The target is an NTF2 domain-containing protein from Ecdysozoa.

Target sequence: MNFNPNFEEIGNAFIQHYYSKFDVQDPAARSSGLSDLYDPMNSYMTFEGVQVKGRDSILQKFAALPFRMIQRAITKTDCQPLPDGSILVAVIGQLKVVSFSF

Starting nanobody (VHH), numbered sequentially along the chain: EVQLVESGGGLVQTGGSLRLSCTASGSISGFSLLGWYRQVPGTQYELVAGITSGGGTEYEDSVKGRFTISRDNAKNTLYLQMNSLKPEDTGMYYCAGLNFFSLTISWGQGTQVTVSS

This is the structural model for those sequences.
């Protein structure tokens, strides 16, 4: 067992960092800012029941989202250390988006 | 393992300025995020300002426009320029280097910032 004793600090910092890169107005900036946070081959993302695999496909999906303004209110970030030293983070909150239909 | 040492804290009047420095014993270019944290009551640290390996910066809302984070990779040093200081900025400030891939965090020992009214 190799539980990370710093799991809460790292998990909370990661979530803050992640959404600072996601919640930008420019889709190209979103993709470039998130690129290092996904594994080229083995990251998965599911949106509205559709799973996407790999960094490039995930970033392409994010760049294609019609979101032009994102307002996020995080209610709780909950961090769980795992036996292999990884960290599972659950984030619960509310999201308001303004799409291109201006 | 990289050691981080902060300096530049002290006592300053409201409206004054301080510049914090954090010098690393090795290369800082490998950290996913370099940041200045301050400890909230209890056990949590809050990120005040951060800078990524790619140069992107982020700030807590209460310090935007007043604080500027920067780094000098050649000197292995992280900076925080703190302007227009307020009494609520008083606290212990920690330099930290995070690697989101190895899931490690390296902390400095902290430097005290006190802003008098």
């Amino acid at each position: 067992m190799n539980f990370n004793p710093n799991f809460e600090e790292i998990g909370n910092a990661f979530i803050q960092h992640y959404y600072s890169k996601f919640d930008v107005q420019d889709p190209a900036a979103r993709s470039s800012g998130l690129s290092d946070l996904y594994d080229p081959m083995n990251s998965y993302m599911t949106f509205e029941g559709v799973q996407v695999k790999g960094r490039d496909s995930i970033l392409q999906k994010f760049a294609a989202l019609p979101f032009r303004m994102i307002q996020r209110a995080i209610t709780k970030t909950d961090c769980q250390p795992l036996p292999d030293g990884s960290i599972l983070v659950a984030v619960i909150g509310q999201l308001k988006v303004v799409s291109f239909s201006f | 393992e990289v050691q981080l040492v902060e300096s530049g804290g002290g006592l300053v009047q409201t409206g004054g300025s301080l510049r914090l420095s954090c010098t690393a014993s090795g290369s800082i270019s490998g950290f996913s995020l370099l940041g200045w944290y301050r400890q909230v009551p209890g056990t949590q640290y809050e990120l005040v300002a951060g800078i990524t390996s790619g140069g992107g910066t982020e700030y807590e809302d209460s310090v935007k426009g007043r604080f500027t984070i920067s780094r000098d990779n050649a000197k292995n040093t992280l900076y925080l320029q703190m302007n227009s200081l307020k009494p609520e900025d008083t606290g212990m400030y920690y330099c930290a280097g995070l690697n989101f891939f190895s899931l490690t965090i390296s902390w400095g020992q902290g430097t005290q910032v006190t802003v008098s009214s």

All structures, and every gain or loss of binding, are computed predictions that no measurement has confirmed.

## Mutant 1: p.Phe100Val

What p.Phe100Val does to predicted binding is weaken it relative to the template, meaning the best design so far, here the starting nanobody. Phe100, in the binder's CDR3 loop, lies against Ala13, Phe14 and His17 on a helical stretch of the target. With valine, the binder has no reliable placement. Valine is still hydrophobic but much shorter, and probably cannot cover the surface that the ring does. Phe100 stays.

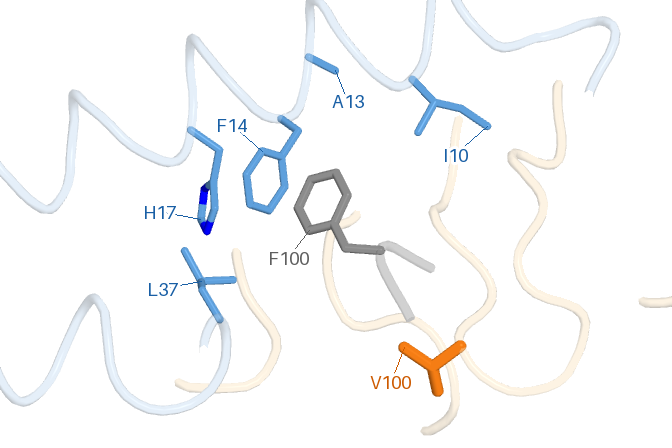
The p.Phe100Val mutant laid onto the template's pose, with the old side chain gray, the new one orange, and target residues including Ala13, Phe14 and His17 blue. Dashes in these pictures mark polar contacts in a single prediction; the text goes by what most predictions agree on, which may be fewer bonds.

## Mutant 2: p.Phe100Leu

In mutant p.Phe100Leu, predicted target binding is diminished. The ring's contacts with target Ala13, Phe14 and His17 again give way to an uncertain binding mode. Leucine reaches further than valine and is strongly hydrophobic, so the missing property may be the flat aromatic face, which suits neighbours such as phenylalanine and histidine. The template is unchanged.

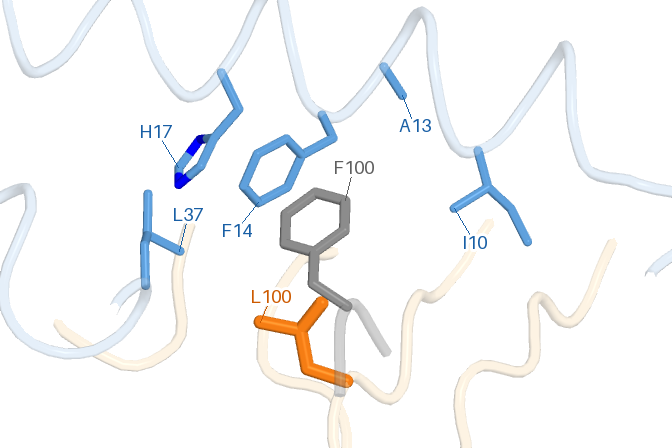
The p.Phe100Leu mutant laid onto the template's pose, beside target Ile10, Ala13, Phe14 and His17.

## Mutant 3: p.Phe101Met and p.Ile105Leu

The binder with p.Phe101Met and p.Ile105Leu is a weaker predicted hit than the template. In the template's CDR3, Phe101 rests on target Asp36, and Ile105 on target Asn6 and Ile10. The mutant cannot be positioned with confidence. Both changes preserve hydrophobicity while altering shape, which suggests that shape matters at one site at least, but their effects cannot be separated. Neither is kept.

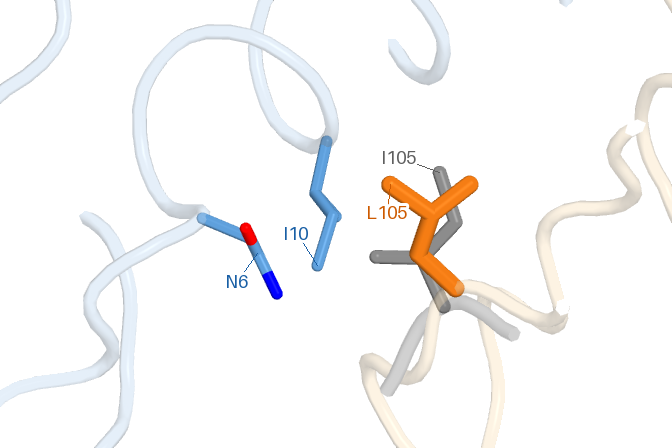
The p.Ile105Leu change beside target Asn6 and Ile10.

## Mutant 4: p.Leu103Ile

Against the target, the p.Leu103Ile form is predicted to perform worse than the template. Leu103 in CDR3 ties together several parts of the target: it makes a backbone hydrogen bond to Asn4 in a loop, and nestles against helical Ile10 and strand residues Ser86 and Ile87. The isoleucine version yields no dependable complex. The two side chains have the same size, so branching closer to the backbone probably spoils the fit or the loop conformation. Leu103 stays.

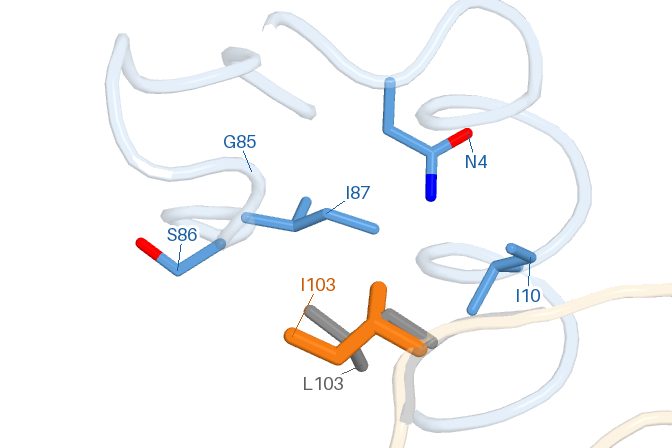
The p.Leu103Ile change among target Asn4, Ile10, Ser86 and Ile87.

## Mutant 5: p.Leu33Tyr

When you put p.Leu33Tyr into the binder, predicted affinity for the target rises. Leu33 in CDR1 makes no consistent contact with the target, whereas Tyr33 reaches target Ala13. Alanine's small side chain leaves room for a ring to lie close to the helix, and the tyrosine plausibly extends the patch already covered by the binder's Phe100. This mutant becomes the template.

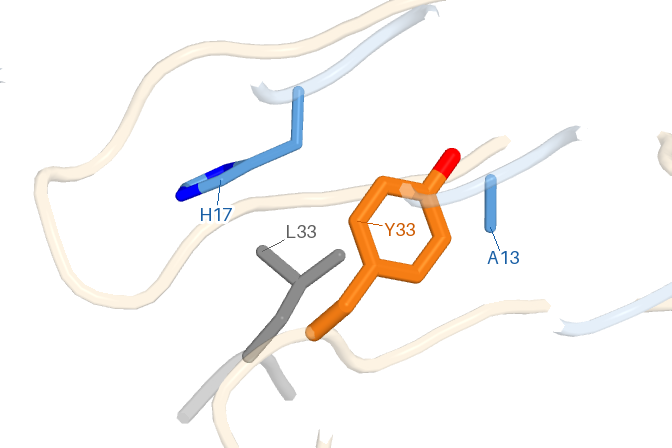
The p.Leu33Tyr change beside target Ala13 and His17.

## Mutant 6: p.Phe100Val with Tyr33 in place

What p.Phe100Val does to predicted binding on this template is weaken it greatly. Phe100 here touches target Ile10 as well as Ala13, Phe14 and His17, and valine again leaves the binder without a credible placement. The added ring at binder position 33 apparently cannot stand in for the one at 100. The change is dropped.

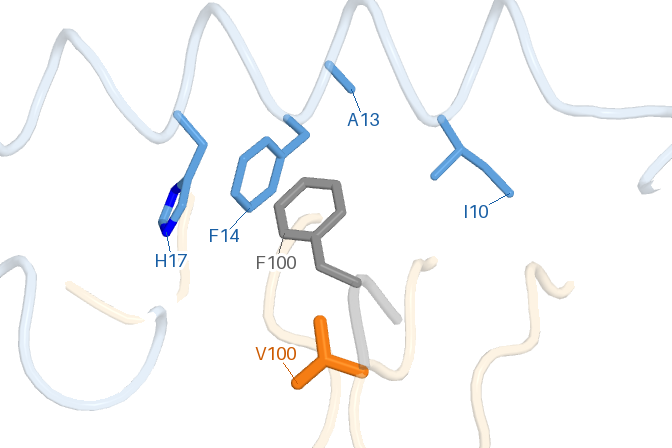
The p.Phe100Val mutant laid onto the template's pose, with target Ile10, Ala13, Phe14 and His17.

## Mutant 7: p.Tyr33Phe and p.Leu103Lys

In the mutant carrying p.Tyr33Phe and p.Leu103Lys, computed target binding is sharply diminished. The template has Tyr33 against target Ala13, and Leu103 against target Ile10 with its backbone bond to Asn4. No trustworthy arrangement emerges for the mutant. Placing a charged lysine on a hydrophobic patch is a plausible cause, although the loss of the tyrosine hydroxyl may also count. Neither change is carried forward.

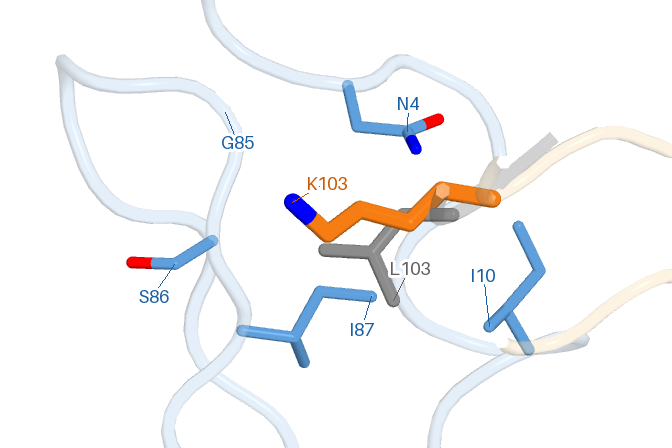
The p.Leu103Lys change near target Asn4, Ile10 and Ile87.

## Mutant 8: p.Leu103Trp

The binder with p.Leu103Trp is a far weaker predicted hit than the template. Leucine's contacts with target Asn4 and Ile10 are replaced by a poorly defined complex. Tryptophan offers plenty of hydrophobic surface, but its rigid double ring is probably too large for the space between the target's loop, helix and strand. The template keeps leucine.

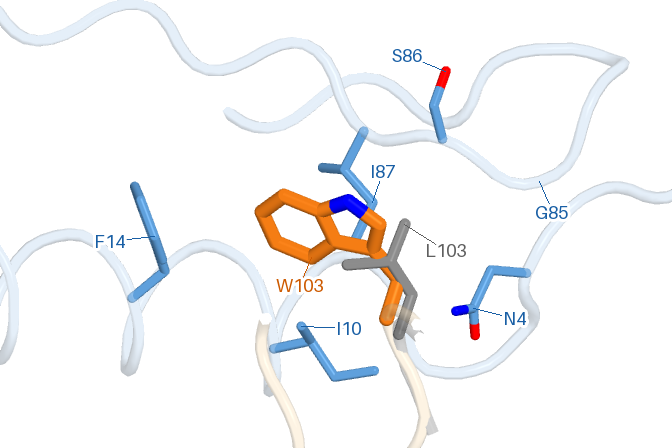
The p.Leu103Trp change among target Asn4, Ile10, Phe14 and Ile87.

## Mutant 9: p.Leu103Ser

Against the target, the p.Leu103Ser form is expected to perform far worse than the template. Serine could in principle keep the backbone hydrogen bond to target Asn4, but it is too small and polar to reproduce leucine's packing against target Ile10. The binder's position becomes uncertain, suggesting that this site depends on its side chain as well as its backbone. The change is discarded.

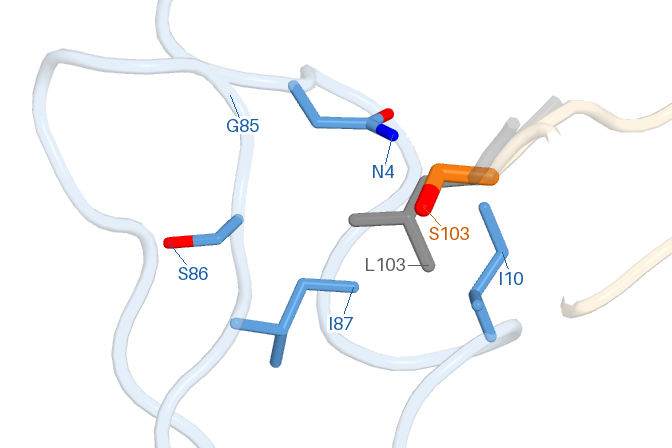
The p.Leu103Ser change near target Asn4, Ile10, Ser86 and Ile87.

## Mutant 10: p.Thr104Phe and p.Ile105Ser

When you put p.Thr104Phe and p.Ile105Ser into the binder, predicted affinity falls steeply. In CDR3, Thr104 only grazes target Ile10, while Ile105 sits against target Asn6, Glu9 and Ile10. The mutant has no reliable binding mode. The pair adds bulk at a marginal position and removes it from a well-packed one, and either move could be responsible. The template stands.

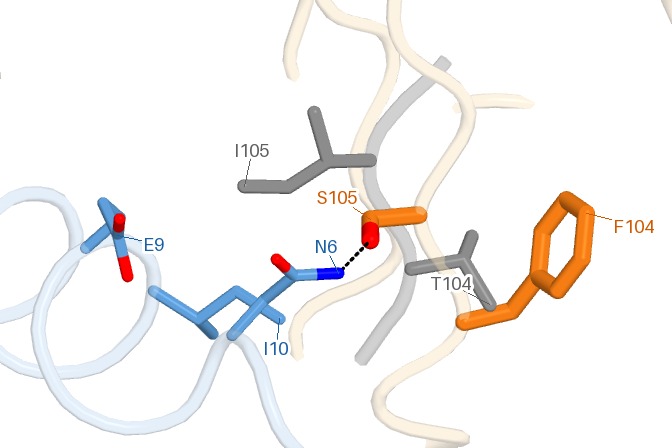
The p.Thr104Phe and p.Ile105Ser changes beside target Asn6, Glu9 and Ile10.

## Mutant 11: p.Gly54Asp and p.Glu58Asn

What p.Gly54Asp and p.Glu58Asn together do to predicted binding is strengthen it. Both lie in CDR2. Gly54 hardly reaches target Lys21, whereas Asp54 forms a salt bridge with it. Asn58 rests against target Gln16 as Glu58 did, and the binder's framework Trp107 regains a contact with target Glu9 that was present in the starting design.

The new charge pair is an appealing explanation, but the shorter, neutral side chain at position 58 may contribute too, and this mutant does not separate them. Both changes enter the template.

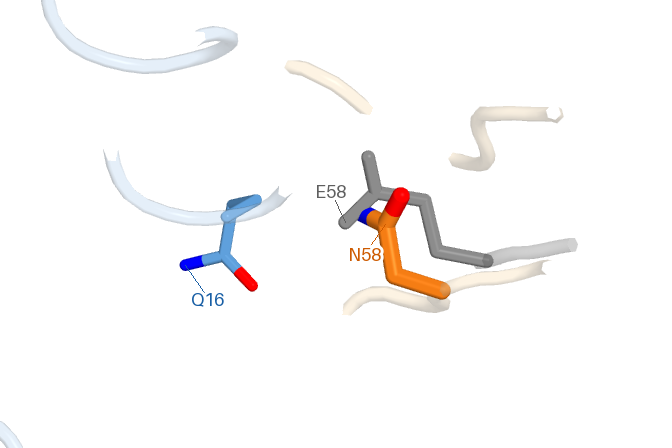
The p.Glu58Asn change beside target Gln16.

## Mutant 12: p.Leu103Asn

In mutant p.Leu103Asn, modelled target binding is diminished. Asn103 keeps the backbone hydrogen bond to target Asn4 and adds a hydrogen bond to the backbone of target Gly85, but loses leucine's packing against Ile10, Ser86 and Ile87. A polar group must give up water to bond at an interface, so the new bond probably returns less than the hydrophobic contact it replaces. Leu103 is retained.

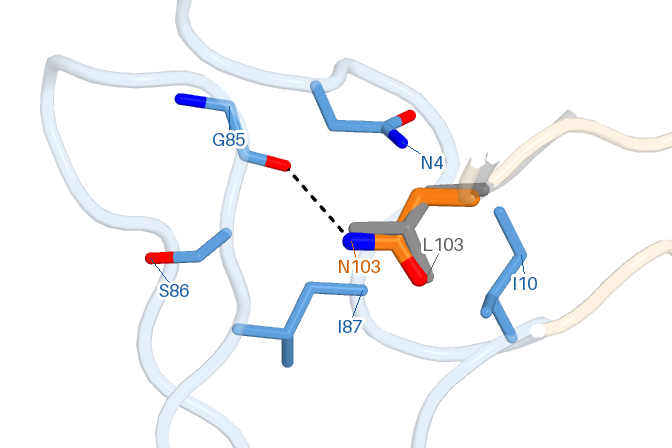
The p.Leu103Asn change among target Asn4, Ile10, Gly85, Ser86 and Ile87.

## Mutant 13: p.Asn58Ser and p.Phe100Leu

The binder with p.Asn58Ser and p.Phe100Leu is a much weaker predicted hit than the template. Before the changes, Asn58 meets target Gln16 and Phe100 covers target Ala13, Phe14 and His17; afterwards, the complex is too uncertain to read. Leucine at 100 was unfavourable alone in the starting design and is the likelier culprit, though the effect of Ser58 is unknown. Both are dropped.

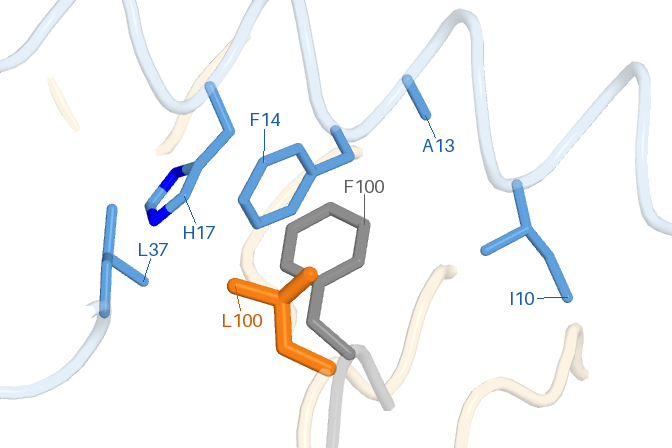
The p.Phe100Leu change beside target Ala13, Phe14 and His17.

## Mutant 14: p.Phe100Ala and p.Ile105Lys

Against the target, the form with p.Phe100Ala and p.Ile105Lys is predicted to perform far worse than the template. Alanine removes the ring that lay on target Ala13, Phe14 and His17, and lysine replaces the isoleucine that met target Asn6, Glu9 and Ile10. Lysine might in principle pair with Glu9, but there is no dependable structure to support that. Lost hydrophobic packing at either or both sites is a reasonable inference. The template is unchanged.

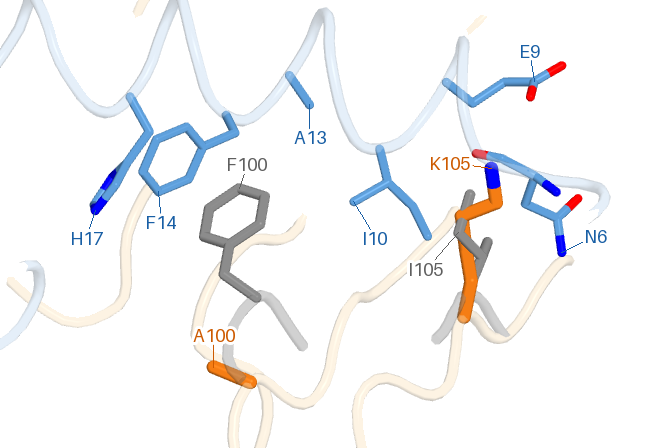
The p.Phe100Ala and p.Ile105Lys mutant laid onto the template's pose, with target Asn6, Glu9, Ile10, Ala13, Phe14 and His17.

## Mutant 15: p.Asp54Tyr

When you put p.Asp54Tyr into the binder, computed affinity falls markedly. The salt bridge to target Lys21 disappears, and Tyr54 merely brushes Lys21 and Asp36. The binder's Leu98 picks up a contact with target Ile10, which does not make up the loss. As a single change, this supports the idea that a negative charge near Lys21 is worth more than aromatic bulk. Asp54 stays.

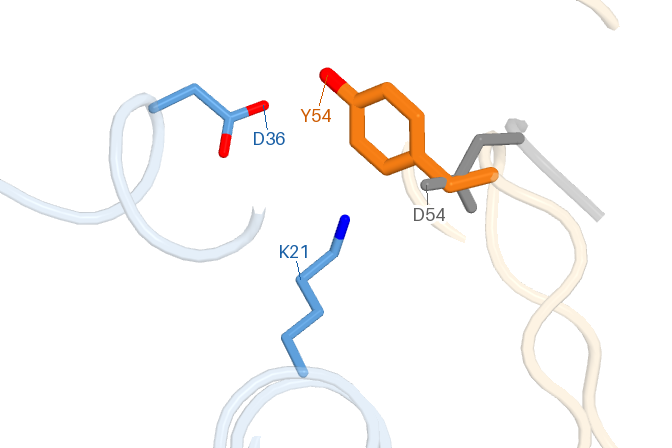
The p.Asp54Tyr change near target Lys21 and Asp36.

## Mutant 16: p.Phe101Pro

What p.Phe101Pro does to predicted binding is leave it about as it is. Phe101 leans on target Asp36, while Pro101 has no lasting contact, and the binder's Leu98 gains one with target Ile10. Either the Asp36 contact contributes little or the new packing offsets its loss. In both readings, this ring is more dispensable than its neighbour at 100. With no clear gain, the template keeps Phe101.

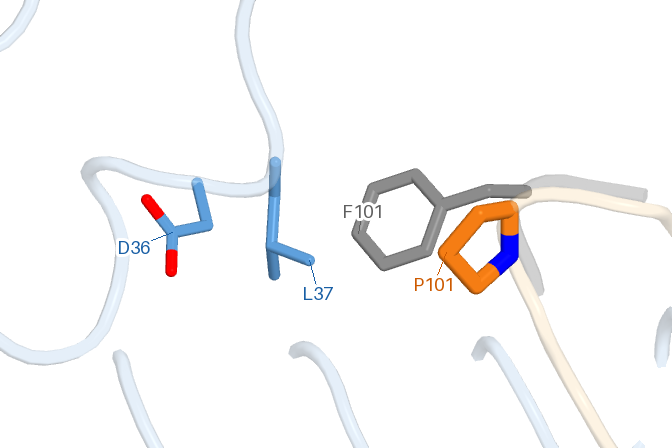
The p.Phe101Pro change near target Asp36 and Leu37.

## Mutant 17: p.Asp54Trp and p.Phe101Lys

In the mutant with p.Asp54Trp and p.Phe101Lys, predicted target binding is diminished. Trp54 lies against target His17 and Lys21 in place of the salt bridge, and Lys101 gives up the contact with target Asp36 without forming a steady charge pair. Elsewhere, binder Thr52 loses target His17, and binder Leu103 loses target Ile87. The result fits a preference for an acid near Lys21, though Lys101 may share the blame. Neither change is kept.

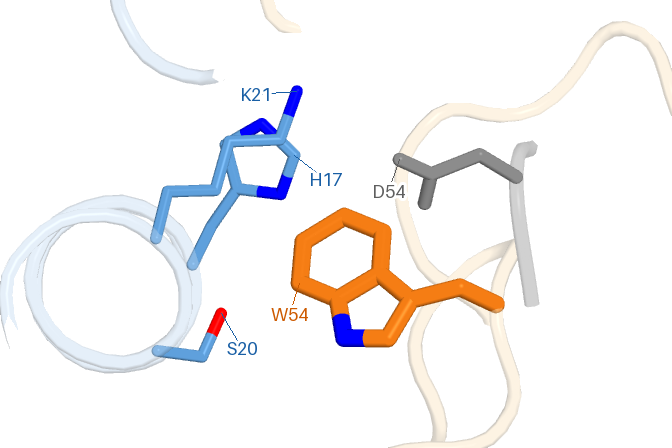
The p.Asp54Trp change beside target His17, Ser20 and Lys21.

## Mutant 18: p.Thr52Asp

The binder with p.Thr52Asp is a stronger predicted hit than the template. Thr52 in CDR2 simply rests against target His17. Asp52 keeps that contact, adds a hydrogen bond to His17 and forms a salt bridge with target Lys21. In CDR3, Leu98 gains contact with target Ile10 as Leu103 loses it.

His17 and Lys21 lie about one helical turn apart, so a single carboxylate can engage both, which probably accounts for the gain. This mutant becomes the template.

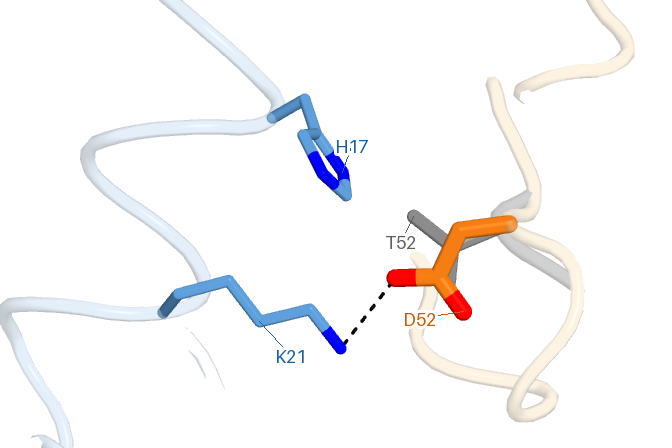
The p.Thr52Asp change beside target His17 and Lys21.

## Mutant 19: p.Ser32Asn

Against the target, the p.Ser32Asn form is predicted to perform on a par with the template. Neither serine nor asparagine at this CDR1 position makes a persistent target contact, so exchanging one polar side chain for another presumably leaves the interface alone. Ser32 is retained.

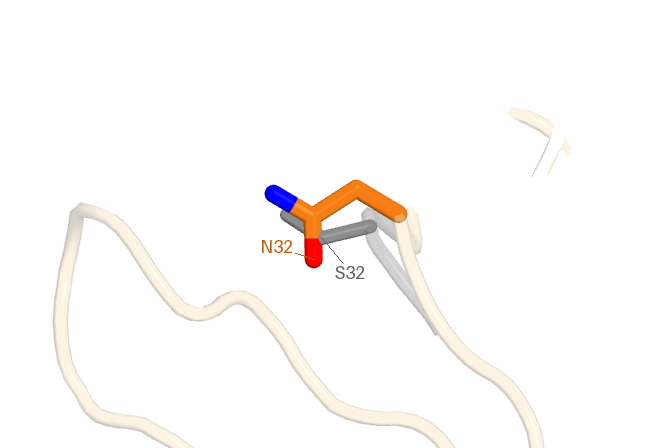
The p.Ser32Asn change, with no target residue close enough to be drawn.

## The best design

The best design overall is mutant 18, which carries p.Leu33Tyr, p.Thr52Asp, p.Gly54Asp and p.Glu58Asn. It is predicted to bind far better than the starting nanobody, and its interface is modelled with confidence.

Final sequence: EVQLVESGGGLVQTGGSLRLSCTASGSISGFSYLGWYRQVPGTQYELVAGIDSDGGTNYEDSVKGRFTISRDNAKNTLYLQMNSLKPEDTGMYYCAGLNFFSLTISWGQGTQVTVSS

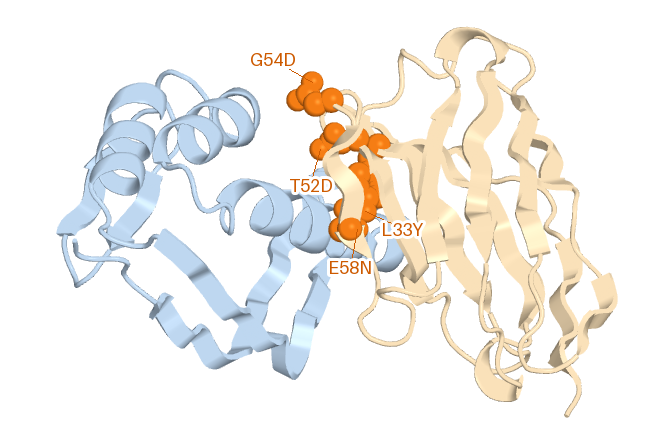
The whole final complex, with the target pale blue, the binder pale orange and the side chains that differ from the start as orange spheres.

## What the predictions favor

The predictions favor a binder that covers the target's helical face from Glu9 to Lys21 and reaches the adjoining loop and strand with CDR3. They favor phenylalanine at binder position 100, over target Ala13, Phe14 and His17, and leucine at 103, against target Ile87 with a backbone bond to Asn4. Smaller aliphatic residues at 100 are best avoided, as are polar, charged, bulkier or differently branched ones at 103. Ile105, against target Asn6 and Ile10, is prudent to keep, although it was only ever changed alongside another residue.

The predicted gains lie in CDR1 and CDR2. Tyrosine suits position 33, where it finally covers target Ala13 and His17, and aspartate suits 52, facing His17 and Lys21. Asp54 was preferred to large aromatics while it held the salt bridge to Lys21. In the final model that bridge belongs to Asp52, and whether both acids are needed is untested. Asn58 meets target Gln16, but its own contribution is unresolved.

The rest of the modelled interface was never varied: binder Leu98 lies on target Ile10, framework Tyr37, Tyr45 and Trp107 gather around target Glu9, and framework Leu47 meets target Ala13 and Gln16. Binder positions 32 and 101 each tolerate the one substitution tried alone, without gain. Overall, the predictions favor preserving the hydrophobic shapes at 100 and 103, with tyrosine at 33 and a negative charge within reach of target Lys21.